Engineer: One side chain stands out at this site: a lysine on a loop, the only positively charged residue the binder meets there. What are we working with?

Analyst: The target is a DUF7674 domain-containing protein from Flavobacterium, and the binder is a nanobody. Every structure here is modelled, and every outcome comes from comparing how well a structure predictor rates the interfaces, so nothing has been measured.

Engineer: Here are the starting sequences, numbered straight along each chain.
Target: MPFLKHSIETNTLRLAEITKHCLRQKKISRINKCFAIAEKHLTEGNTAVKNAISNIFLFSVSTFIEIQHQYKVTQLLPENLLAEYHKQINTSGI
Starting binder: QVQLVESGGGLVQPGRSLRLSCAASGYPFALVRMAWYRQAPGKQRELVASISSSGSTNYADSVKGRFTISRDNGKNTVYLQMNSLKPEDTAVYYCNVYDGDYWGQGTQVTVSS

Modelled complex:
């Protein structure tokens, strides 16, 4: 794969698309790995990385899971992503 | 279709231990957060413990330090080790996927002299 300039936002969008692809294909091990990568960035990243995971990755992937109606988002997320998801739905009033 | 079969309940004296097991089928078990709940007579069902697909655990305050949730993804089984049992732990115990809508019969745990 040729190397491209990678913004935090571009890399985060790519992780979200890979995660959604793995969810469509029901590749359990790869889904769990994608969530583990996102979880690590949410907990260990700087503010810009944390915001990208919350606002891009989590929003995109949680919306996809909700639309698929196979799982509840709360059933799939690791702990820190789950806590962030709860903050988002409580803040939005939904 | 989802099936959940709880086992391991019984009558025990205070201070003793029990280990509950739950065989789950009809799920991609390794993908989902699993949980134990309990319901005492006349009370609402409450979350006791949960365990994520990666093994991260959470516990109700009333059971922290006494109960341990674990999972074996190879056997599609979740466990609850219950130590230092108290009369207040008396309930029917249910396993489920976290936030699940489908319930098995549960297993009765009675802690009494």
């Amino acid at each position: 794969m040729p190397f491209l300039k990678h913004s935090i936002e571009t890399n985060t969008l790519r992780l979200a698309e890979i995660t959604k692809h793995c969810l469509r294909q029901k590749k359990i091990s790869r889904i769990n790995k994608c969530f583990a990568i996102a979880e690590k960035h949410l907990t260990e990243g700087n503010t810009a990385v944390k915001n990208a995971i919350s606002n891009i990755f989590l929003f995109s992937v949680s919306t996809f899971i909700e639309i698929q109606h196979q799982y509840k988002v709360t059933q799939l997320l690791p702990e820190n992503l789950l806590a962030e998801y709860h903050k988002q739905i409580n803040t939005s009033g939904i | 279709q989802v099936q959940l079969v709880e086992s391991g309940g019984g009558l025990v004296q205070p201070g003793r231990s029990l280990r509950l097991s739950c065989a789950a089928s009809g799920y991609p078990f390794a993908l989902v957060r699993m949980a134990w709940y309990r319901q005492a007579p006349g009370k609402q069902r409450e979350l006791v413990a949960s365990i994520s697909s990666s093994g991260s655990t959470n516990y109700a305050d009333s059971v922290k330090g006494r109960f341990t949730i674990s999972r074996d993804n190879g056997k599609n089984t979740v466990y609850l080790q219950m130590n230092s049992l108290k009369p207040e732990d008396t309930a029917v115990y249910y396993c489920n996927v976290y936030d699940g809508d489908y319930w098995g019969q549960g297993t009765q745990v009675t802690v009494s002299s």
The lysine is K72. What surrounds it?

Analyst: Target Y71 and K72 lie on a loop, T74, Q75 and L76 on a helix, L77 and P78 on another loop, and E79 on the next helix. I28, I31 and N32 form a helical face nearby. In the starting model, binder D101 makes a salt bridge with K72, while D99 reaches K72 through its backbone and also hydrogen-bonds to T74. Binder R33 pairs with E79, and binder L31 sits among I28, I31, Y71 and L76.

Engineer: The first design is S54V+D99H. S54 has no steady target contact, and D99 has the K72 and T74 bonds you describe. What is the change in predicted affinity?

Analyst: Predicted affinity falls steeply, so the start remains the running best. The model gives no dependable placement for either new side chain. Histidine is a larger ring without aspartate's negative charge, which may suit the space beside K72 poorly, but this pair can't separate the two substitutions.

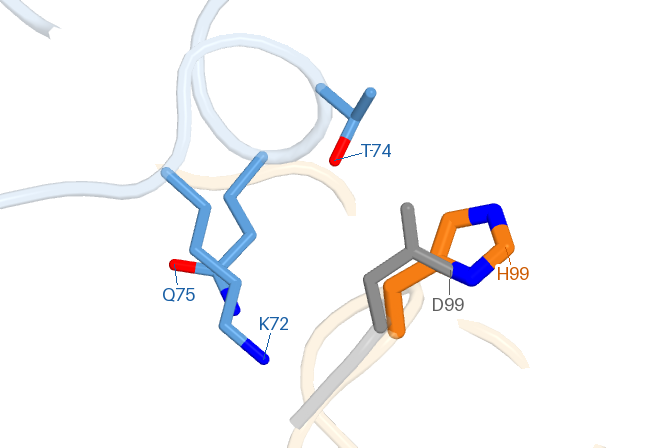
Close-up of D99H near target K72, T74 and Q75, with the old side chain gray, the new one orange and the target's residues blue. Here and below, any dashes link polar atoms that lie close in one sampled model; the text counts only contacts that most of the models share.

Engineer: Next is S53L+D99L, from the same start. S53 hydrogen-bonds to N32, and D99 again has K72 and T74. How does the pair change binding?

Analyst: It's expected to erode binding badly, and the start stays in place. Neither leucine has a trustworthy set of contacts. Both substitutions trade a polar side chain for a greasy one beside polar target residues, a plausible reason for the loss, though the share of each is unknown.

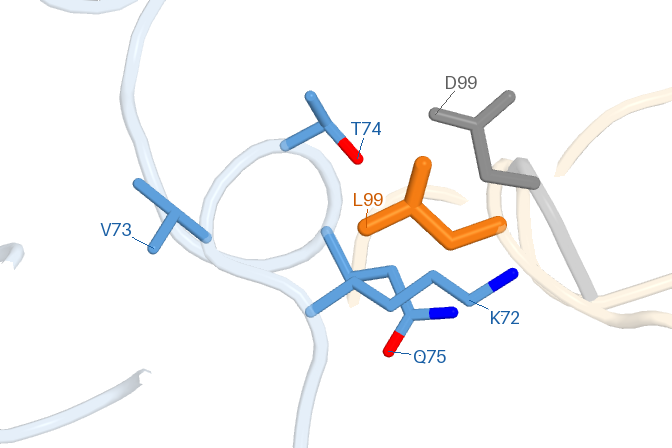
Close-up of D99L laid onto the earlier design's pose, near target K72, V73, T74 and Q75.

Engineer: Now a single substitution, V32Y. V32 rests against Y71 of the target. What is it likely to do?

Analyst: Likely diminish binding, and by a lot, according to the model. The running best is unchanged. Y32's own contacts can't be read with confidence. Tyrosine is much bulkier than valine, so crowding near Y71 is a reasonable inference.

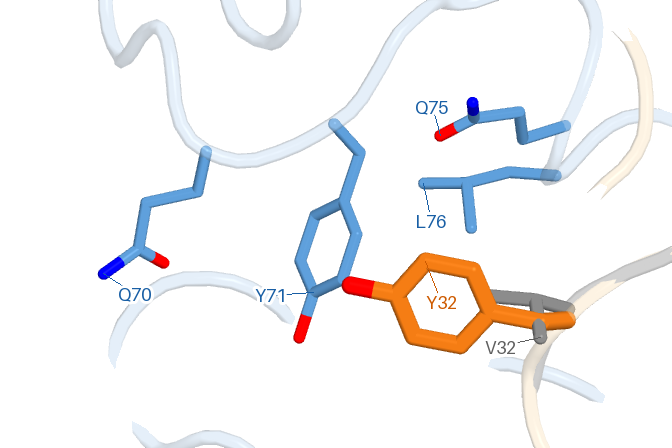
Close-up of V32Y laid onto the earlier design's pose, near target Q70, Y71, Q75 and L76.

Engineer: The next design is L31A+S53V. L31 fills the space among I28, I31, Y71 and L76, and S53 holds its hydrogen bond to N32. Tighter, looser or the same?

Analyst: Looser by a wide margin, as predicted, so the start is kept. The model doesn't resolve where the new residues settle. Alanine offers far less greasy surface to that hydrophobic group, and valine can't hydrogen-bond to N32 through its side chain. Either loss could matter.

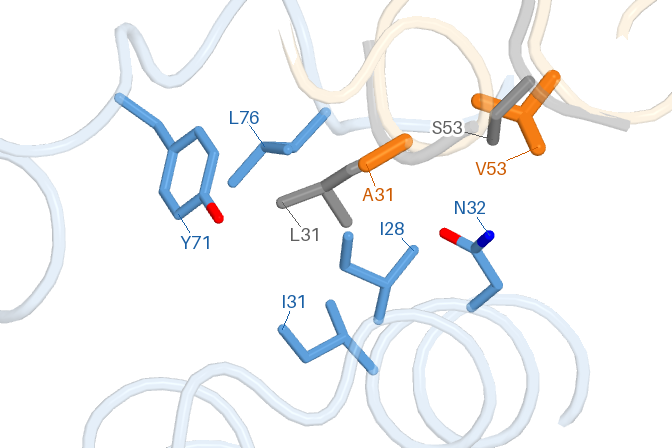
Close-up of L31A and S53V near target I28, I31, N32, Y71 and L76.

Engineer: Then V32I+G100D. V32 sits against Y71, and G100 only comes near Q75. Does this variant enhance binding?

Analyst: No, it reduces predicted binding, plainly though less drastically than the designs before it. The start carries on. Contacts for I32 and D100 are too uncertain to interpret. Both side chains are larger than the ones they replace, so poor fit is possible, but the contacts don't show which substitution is responsible.

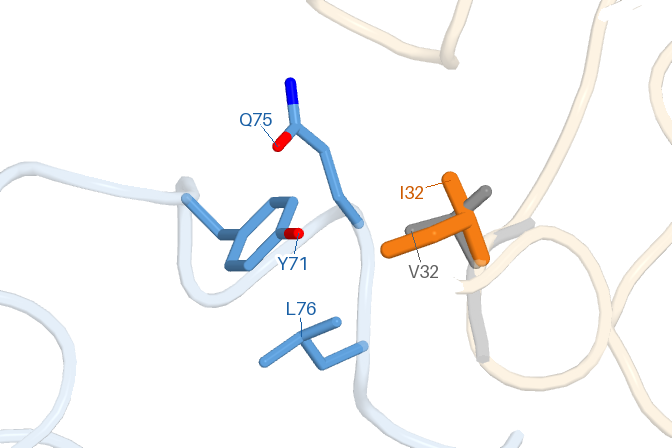
Close-up of V32I near target Y71, Q75 and L76.

Engineer: D99R+D101F changes both aspartates near the lysine. D99 has its K72 and T74 bonds, and D101 has the salt bridge to K72. Would this hurt how the binder sticks?

Analyst: Yes, it's predicted to hurt severely, and the running best stays put. No reliable contacts emerge for the new pair. The likely reason is charge: two negative side chains disappear near K72, and one is replaced by a positive arginine that would repel it.

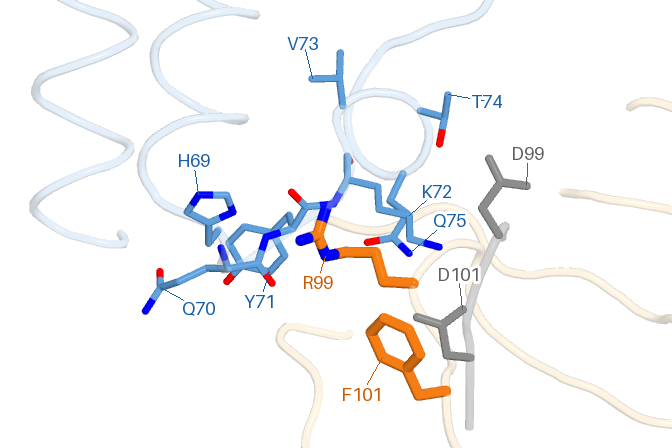
Close-up of D99R and D101F laid onto the earlier design's pose, near target H69, Q70, Y71, K72, V73, T74 and Q75.

Engineer: D99H comes back, now by itself. D99 still has the backbone bond to K72 and the bond to T74. What happens to predicted affinity?

Analyst: It falls far below that of the start, which remains the running best. The histidine again has no firmly predicted position. With no second substitution present, D99H alone is enough for a large predicted loss, consistent with a bulkier side chain lacking the negative charge.

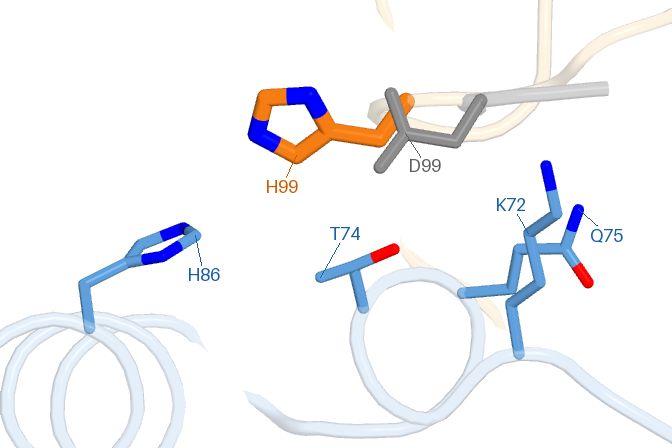
Close-up of D99H alone, near target K72, T74, Q75 and H86.

Engineer: The following design is S53G+S54V. S53 hydrogen-bonds to N32, while S54 has no steady contact. How does this pair change binding?

Analyst: It's predicted to boost binding, a plain improvement, and S53G+S54V becomes the running best. G53 is now merely close to N32, but V54 rests against N32 and P78, and S56 gains a side-chain hydrogen bond to the backbone of E79. Valine's greasy surface probably suits P78 better than serine's, though the pair isn't split, so neither substitution earns the credit alone.

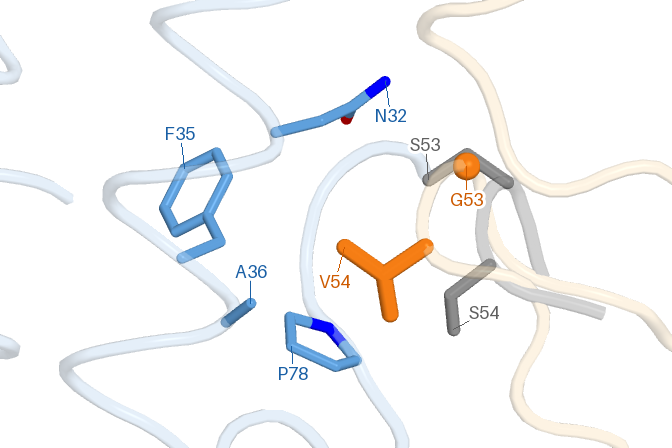
Close-up of S54V and S53G near target N32, F35, A36 and P78.

Engineer: Building on that, Y98N. In the running best, Y98 lies against T74 and L82, and its backbone bonds to Q75. What is the substitution likely to do?

Analyst: Likely diminish binding, a clear but not extreme predicted loss, so it isn't carried forward. N98 keeps the backbone bond to Q75 and adds a side-chain bond to the backbone of T74, yet V32 loses its contact with Y71. Asparagine is small and polar, and the new bond probably doesn't make up for the missing aromatic surface.

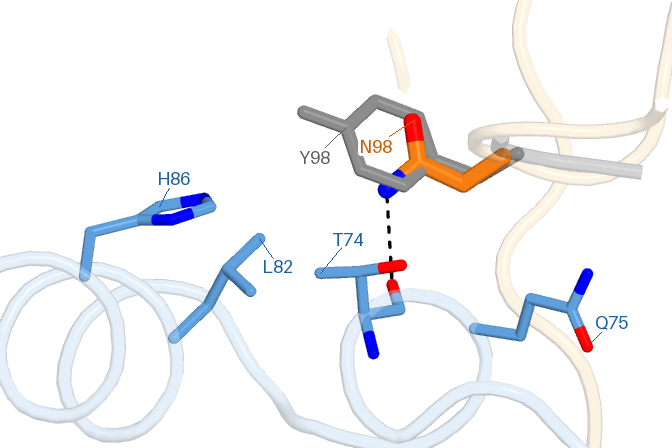
Close-up of Y98N near target T74, Q75, L82 and H86.

Engineer: S56T+D99G next. S56 touches E79 and hydrogen-bonds to its backbone; D99 has the backbone bond to K72 and the bond to T74. Tighter, looser or the same?

Analyst: About the same, by prediction, so the running best is kept. T56 holds the E79 contacts and also meets P78. G99 keeps the backbone bond to K72 but loses T74, and D101 loses its salt bridge with K72. Threonine's extra methyl may offset what glycine gives up, but the pair can't prove it.

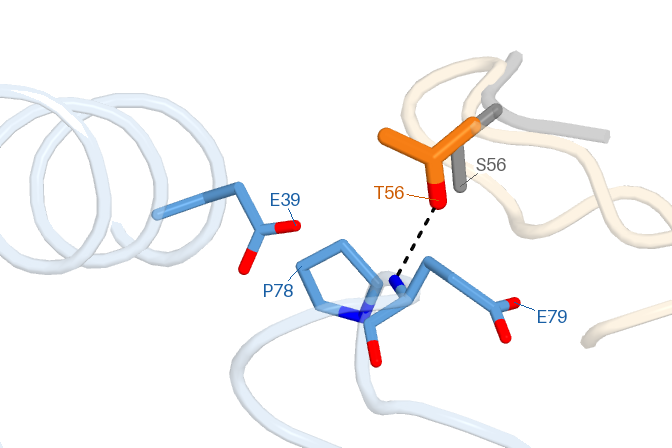
Close-up of S56T near target E39, P78 and E79.

Engineer: V32A+S56M is the next design. V32 sits against Y71, and S56 touches E79 and bonds to its backbone. Does it enhance binding?

Analyst: No, it reduces predicted binding, and the running best stands. A32 retains only a faint approach to Q75, while M56 turns to E39 and gives up the E79 bond. V54 does gain contact with A36. The smaller alanine and the nonpolar methionine each remove something useful, so the blame may be shared.

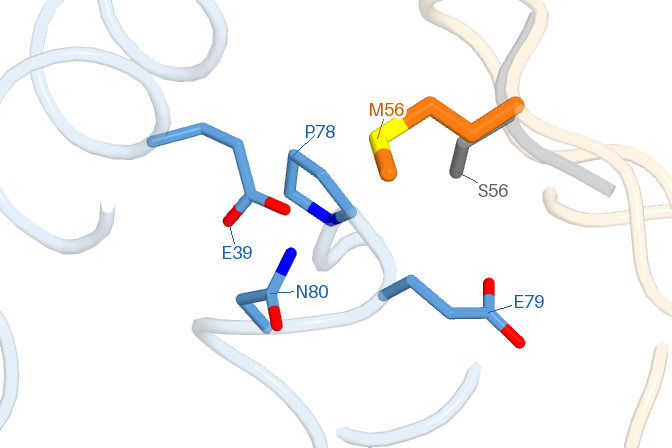
Close-up of S56M near target E39, P78, E79 and N80.

Engineer: G100S now, alone. G100 just comes near Q75. Would the substitution hurt?

Analyst: No, it should help, actually: the prediction is a plain improvement, and G100S joins S53G and S54V in the running best. S100 itself is no closer to Q75 than glycine was. The gains are elsewhere. D99 now rests against K72 and forms a salt bridge with it, and S56 reaches P78, while D101 loses its K72 salt bridge and V97 loses Q75. An indirect effect through the loop is a fair inference, but the contacts don't explain how serine brings it about.

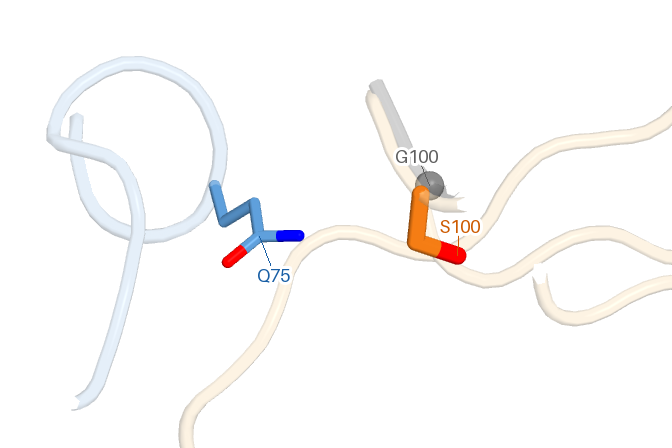
Close-up of G100S near target Q75.

Engineer: S52R, from this new running best. S52 makes only slight contact with L77 and P78. What does predicted affinity do?

Analyst: It drops a long way, so S52R is left out. R52 gains a side-chain bond to the backbone of L77 and lies against P78 and E79. In exchange, R33 loses its own bond to the L77 backbone and its salt bridge with E79, and S56 loses P78. The large, positive newcomer probably displaces an arginine already suited to this spot.

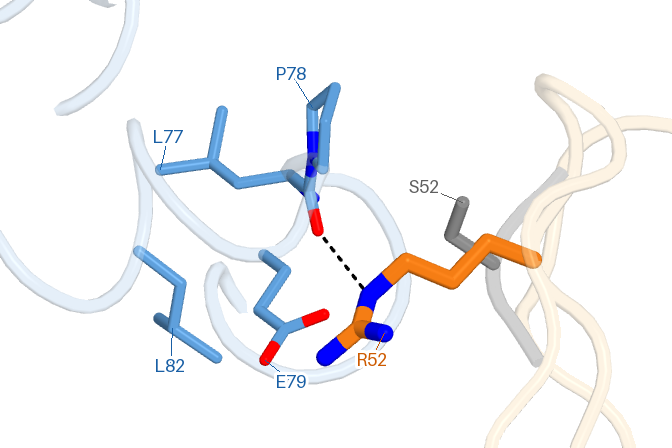
Close-up of S52R near target L77, P78, E79 and L82.

Engineer: Then L31F+D99L. L31 fills the I28, I31, Y71 and L76 group. D99 now has backbone bonds to K72 and Q75, the K72 salt bridge, a bond to T74, and contact along both K72 and T74. How does this change binding?

Analyst: It's predicted to erode binding heavily, leaving the running best as it was. The model is unsure where both side chains go. Leucine can't form the K72 salt bridge, a likely contributor. Phenylalanine is greasy like L31 but larger, and its own effect can't be told apart.

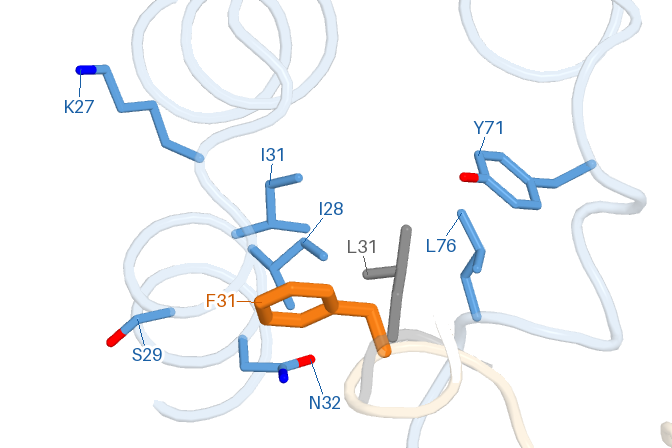
Close-up of L31F laid onto the earlier design's pose, near target K27, I28, S29, I31, N32, Y71 and L76.

Engineer: G53D+D99E keeps the charge at 99. G53 is only near N32, and D99 has the full K72, T74 and Q75 set. What is it likely to do?

Analyst: Likely diminish binding, by a large predicted margin, and it's not adopted. Neither acid has a clear set of contacts. Glutamate has the same charge as aspartate but a longer side chain, so its length may not fit. The new charge at 53 could equally be at fault.

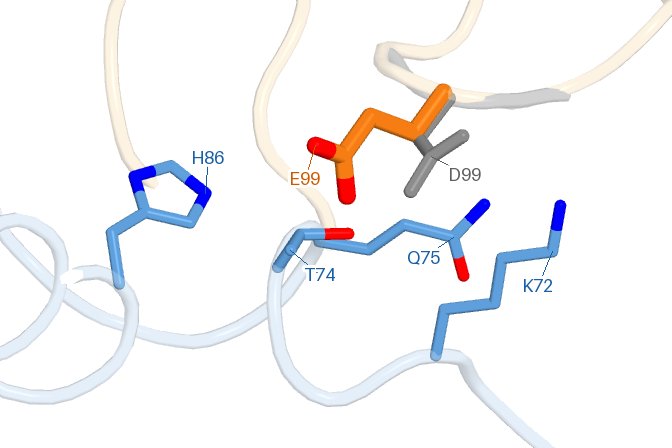
Close-up of D99E laid onto the earlier design's pose, near target K72, T74, Q75 and H86.

Engineer: Y98L, a single substitution. Y98 rests against T74 and bonds to Q75 through its backbone. Tighter, looser or the same?

Analyst: Much looser, the model predicts, so Y98 stays. L98 keeps the Q75 backbone bond but loses T74, and D99 loses its salt bridge and side contact with K72 along with its contact against T74. Leucine is greasy but lacks an aromatic ring, which seems to be what this position needs.

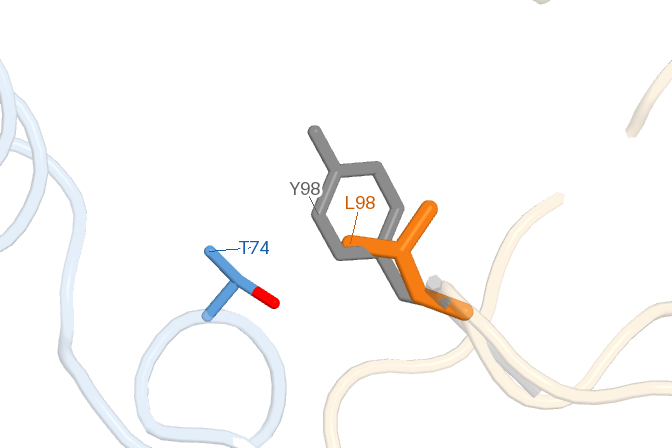
Close-up of Y98L near target T74.

Engineer: R33K+D99E preserves both charges. R33 pairs with Q75 backbone to backbone, lies against Q75, bonds to the L77 backbone and makes the salt bridge with E79. D99 has its full set. Does this enhance binding?

Analyst: No, it reduces predicted binding severely, and the running best holds. K33 keeps the Q75 contacts but loses L77 and E79. E99 keeps T74 and the backbone bond to K72, but loses the K72 salt bridge and the Q75 bond. Matching charge evidently doesn't guarantee matching contacts: size and shape differ at both positions, and their effects remain mixed.

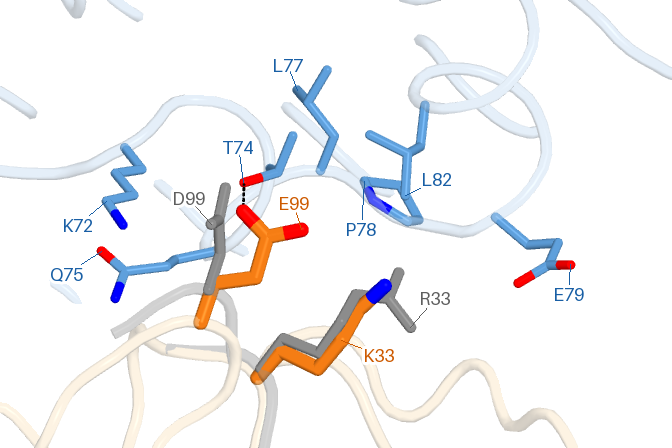
Close-up of R33K and D99E near target K72, T74, Q75, L77, P78, E79 and L82.

Engineer: And S52M+D99Y? S52 is only lightly in touch with L77 and P78, and D99 has the same full set. Would it hurt?

Analyst: Yes, it's predicted to hurt badly, and it's not taken up. Neither new side chain is placed with confidence. Tyrosine is bulky and uncharged where D99 pairs with K72, a probable cause, although methionine at 52 may add to the loss.

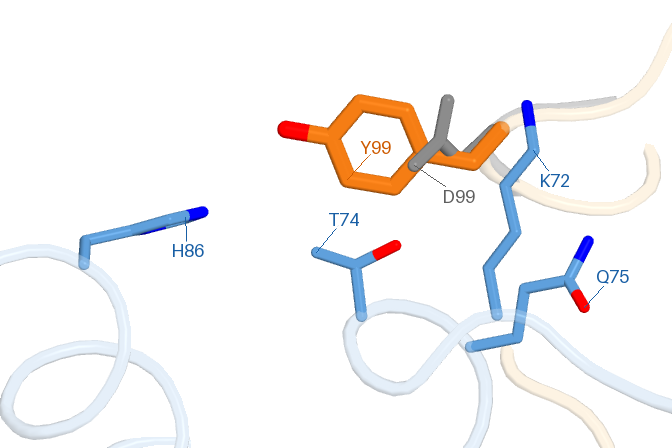
Close-up of D99Y laid onto the earlier design's pose, near target K72, T74, Q75 and H86.

Engineer: That closes the series. Which design is best overall?

Analyst: The start plus S53G, S54V and G100S, which is predicted to bind far better than the start.
Final binder: QVQLVESGGGLVQPGRSLRLSCAASGYPFALVRMAWYRQAPGKQRELVASISGVGSTNYADSVKGRFTISRDNGKNTVYLQMNSLKPEDTAVYYCNVYDSDYWGQGTQVTVSS
In its model, V54 lies against N32, F35, A36 and P78, S56 touches P78 and E79 and bonds to the E79 backbone, and D99 holds K72, T74 and Q75.

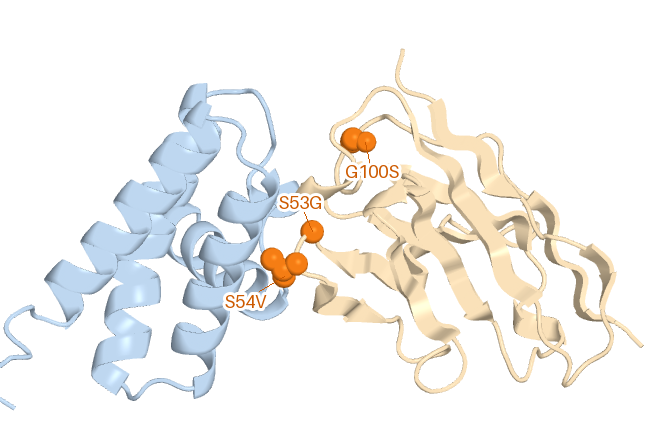
The whole final complex, target pale blue and binder pale orange, with the side chains that differ from the start as orange spheres.

Engineer: So what does this target want from a binder?

Analyst: The predictions favor a compact negative side chain at 99, facing K72. Histidine alone fails there, and designs with leucine, arginine, glutamate or tyrosine fail too, though always with a partner substitution. Glycine, paired with S56T, roughly holds level, so added bulk may be as harmful as lost charge.

They also favor an aromatic residue at 98, since asparagine and leucine each lose out alone, and arginine at 33, where it reaches both L77 and E79; the case against lysine is clouded by D99E. At 32, valine is the safest choice: tyrosine alone is much worse, and isoleucine and alanine do worse in pairs. Leucine at 31 suits the hydrophobic group around I28 and I31, but alanine and phenylalanine were tried only in company.

Engineer: And the second loop?

Analyst: Keep 52 small, because arginine there costs R33 its partners. Glycine at 53 with valine at 54 is favored as a pair, with the valine meeting P78 and its neighbors. A small hydroxyl side chain at 56 suits the E79 backbone: serine works, threonine looks tolerable, and methionine is doubtful. Serine at 100 helps for reasons the contacts leave open. Above all, avoid large side chains beside K72, and don't assume that keeping a charge keeps its contacts. Whether any of this holds for real binding is still unknown.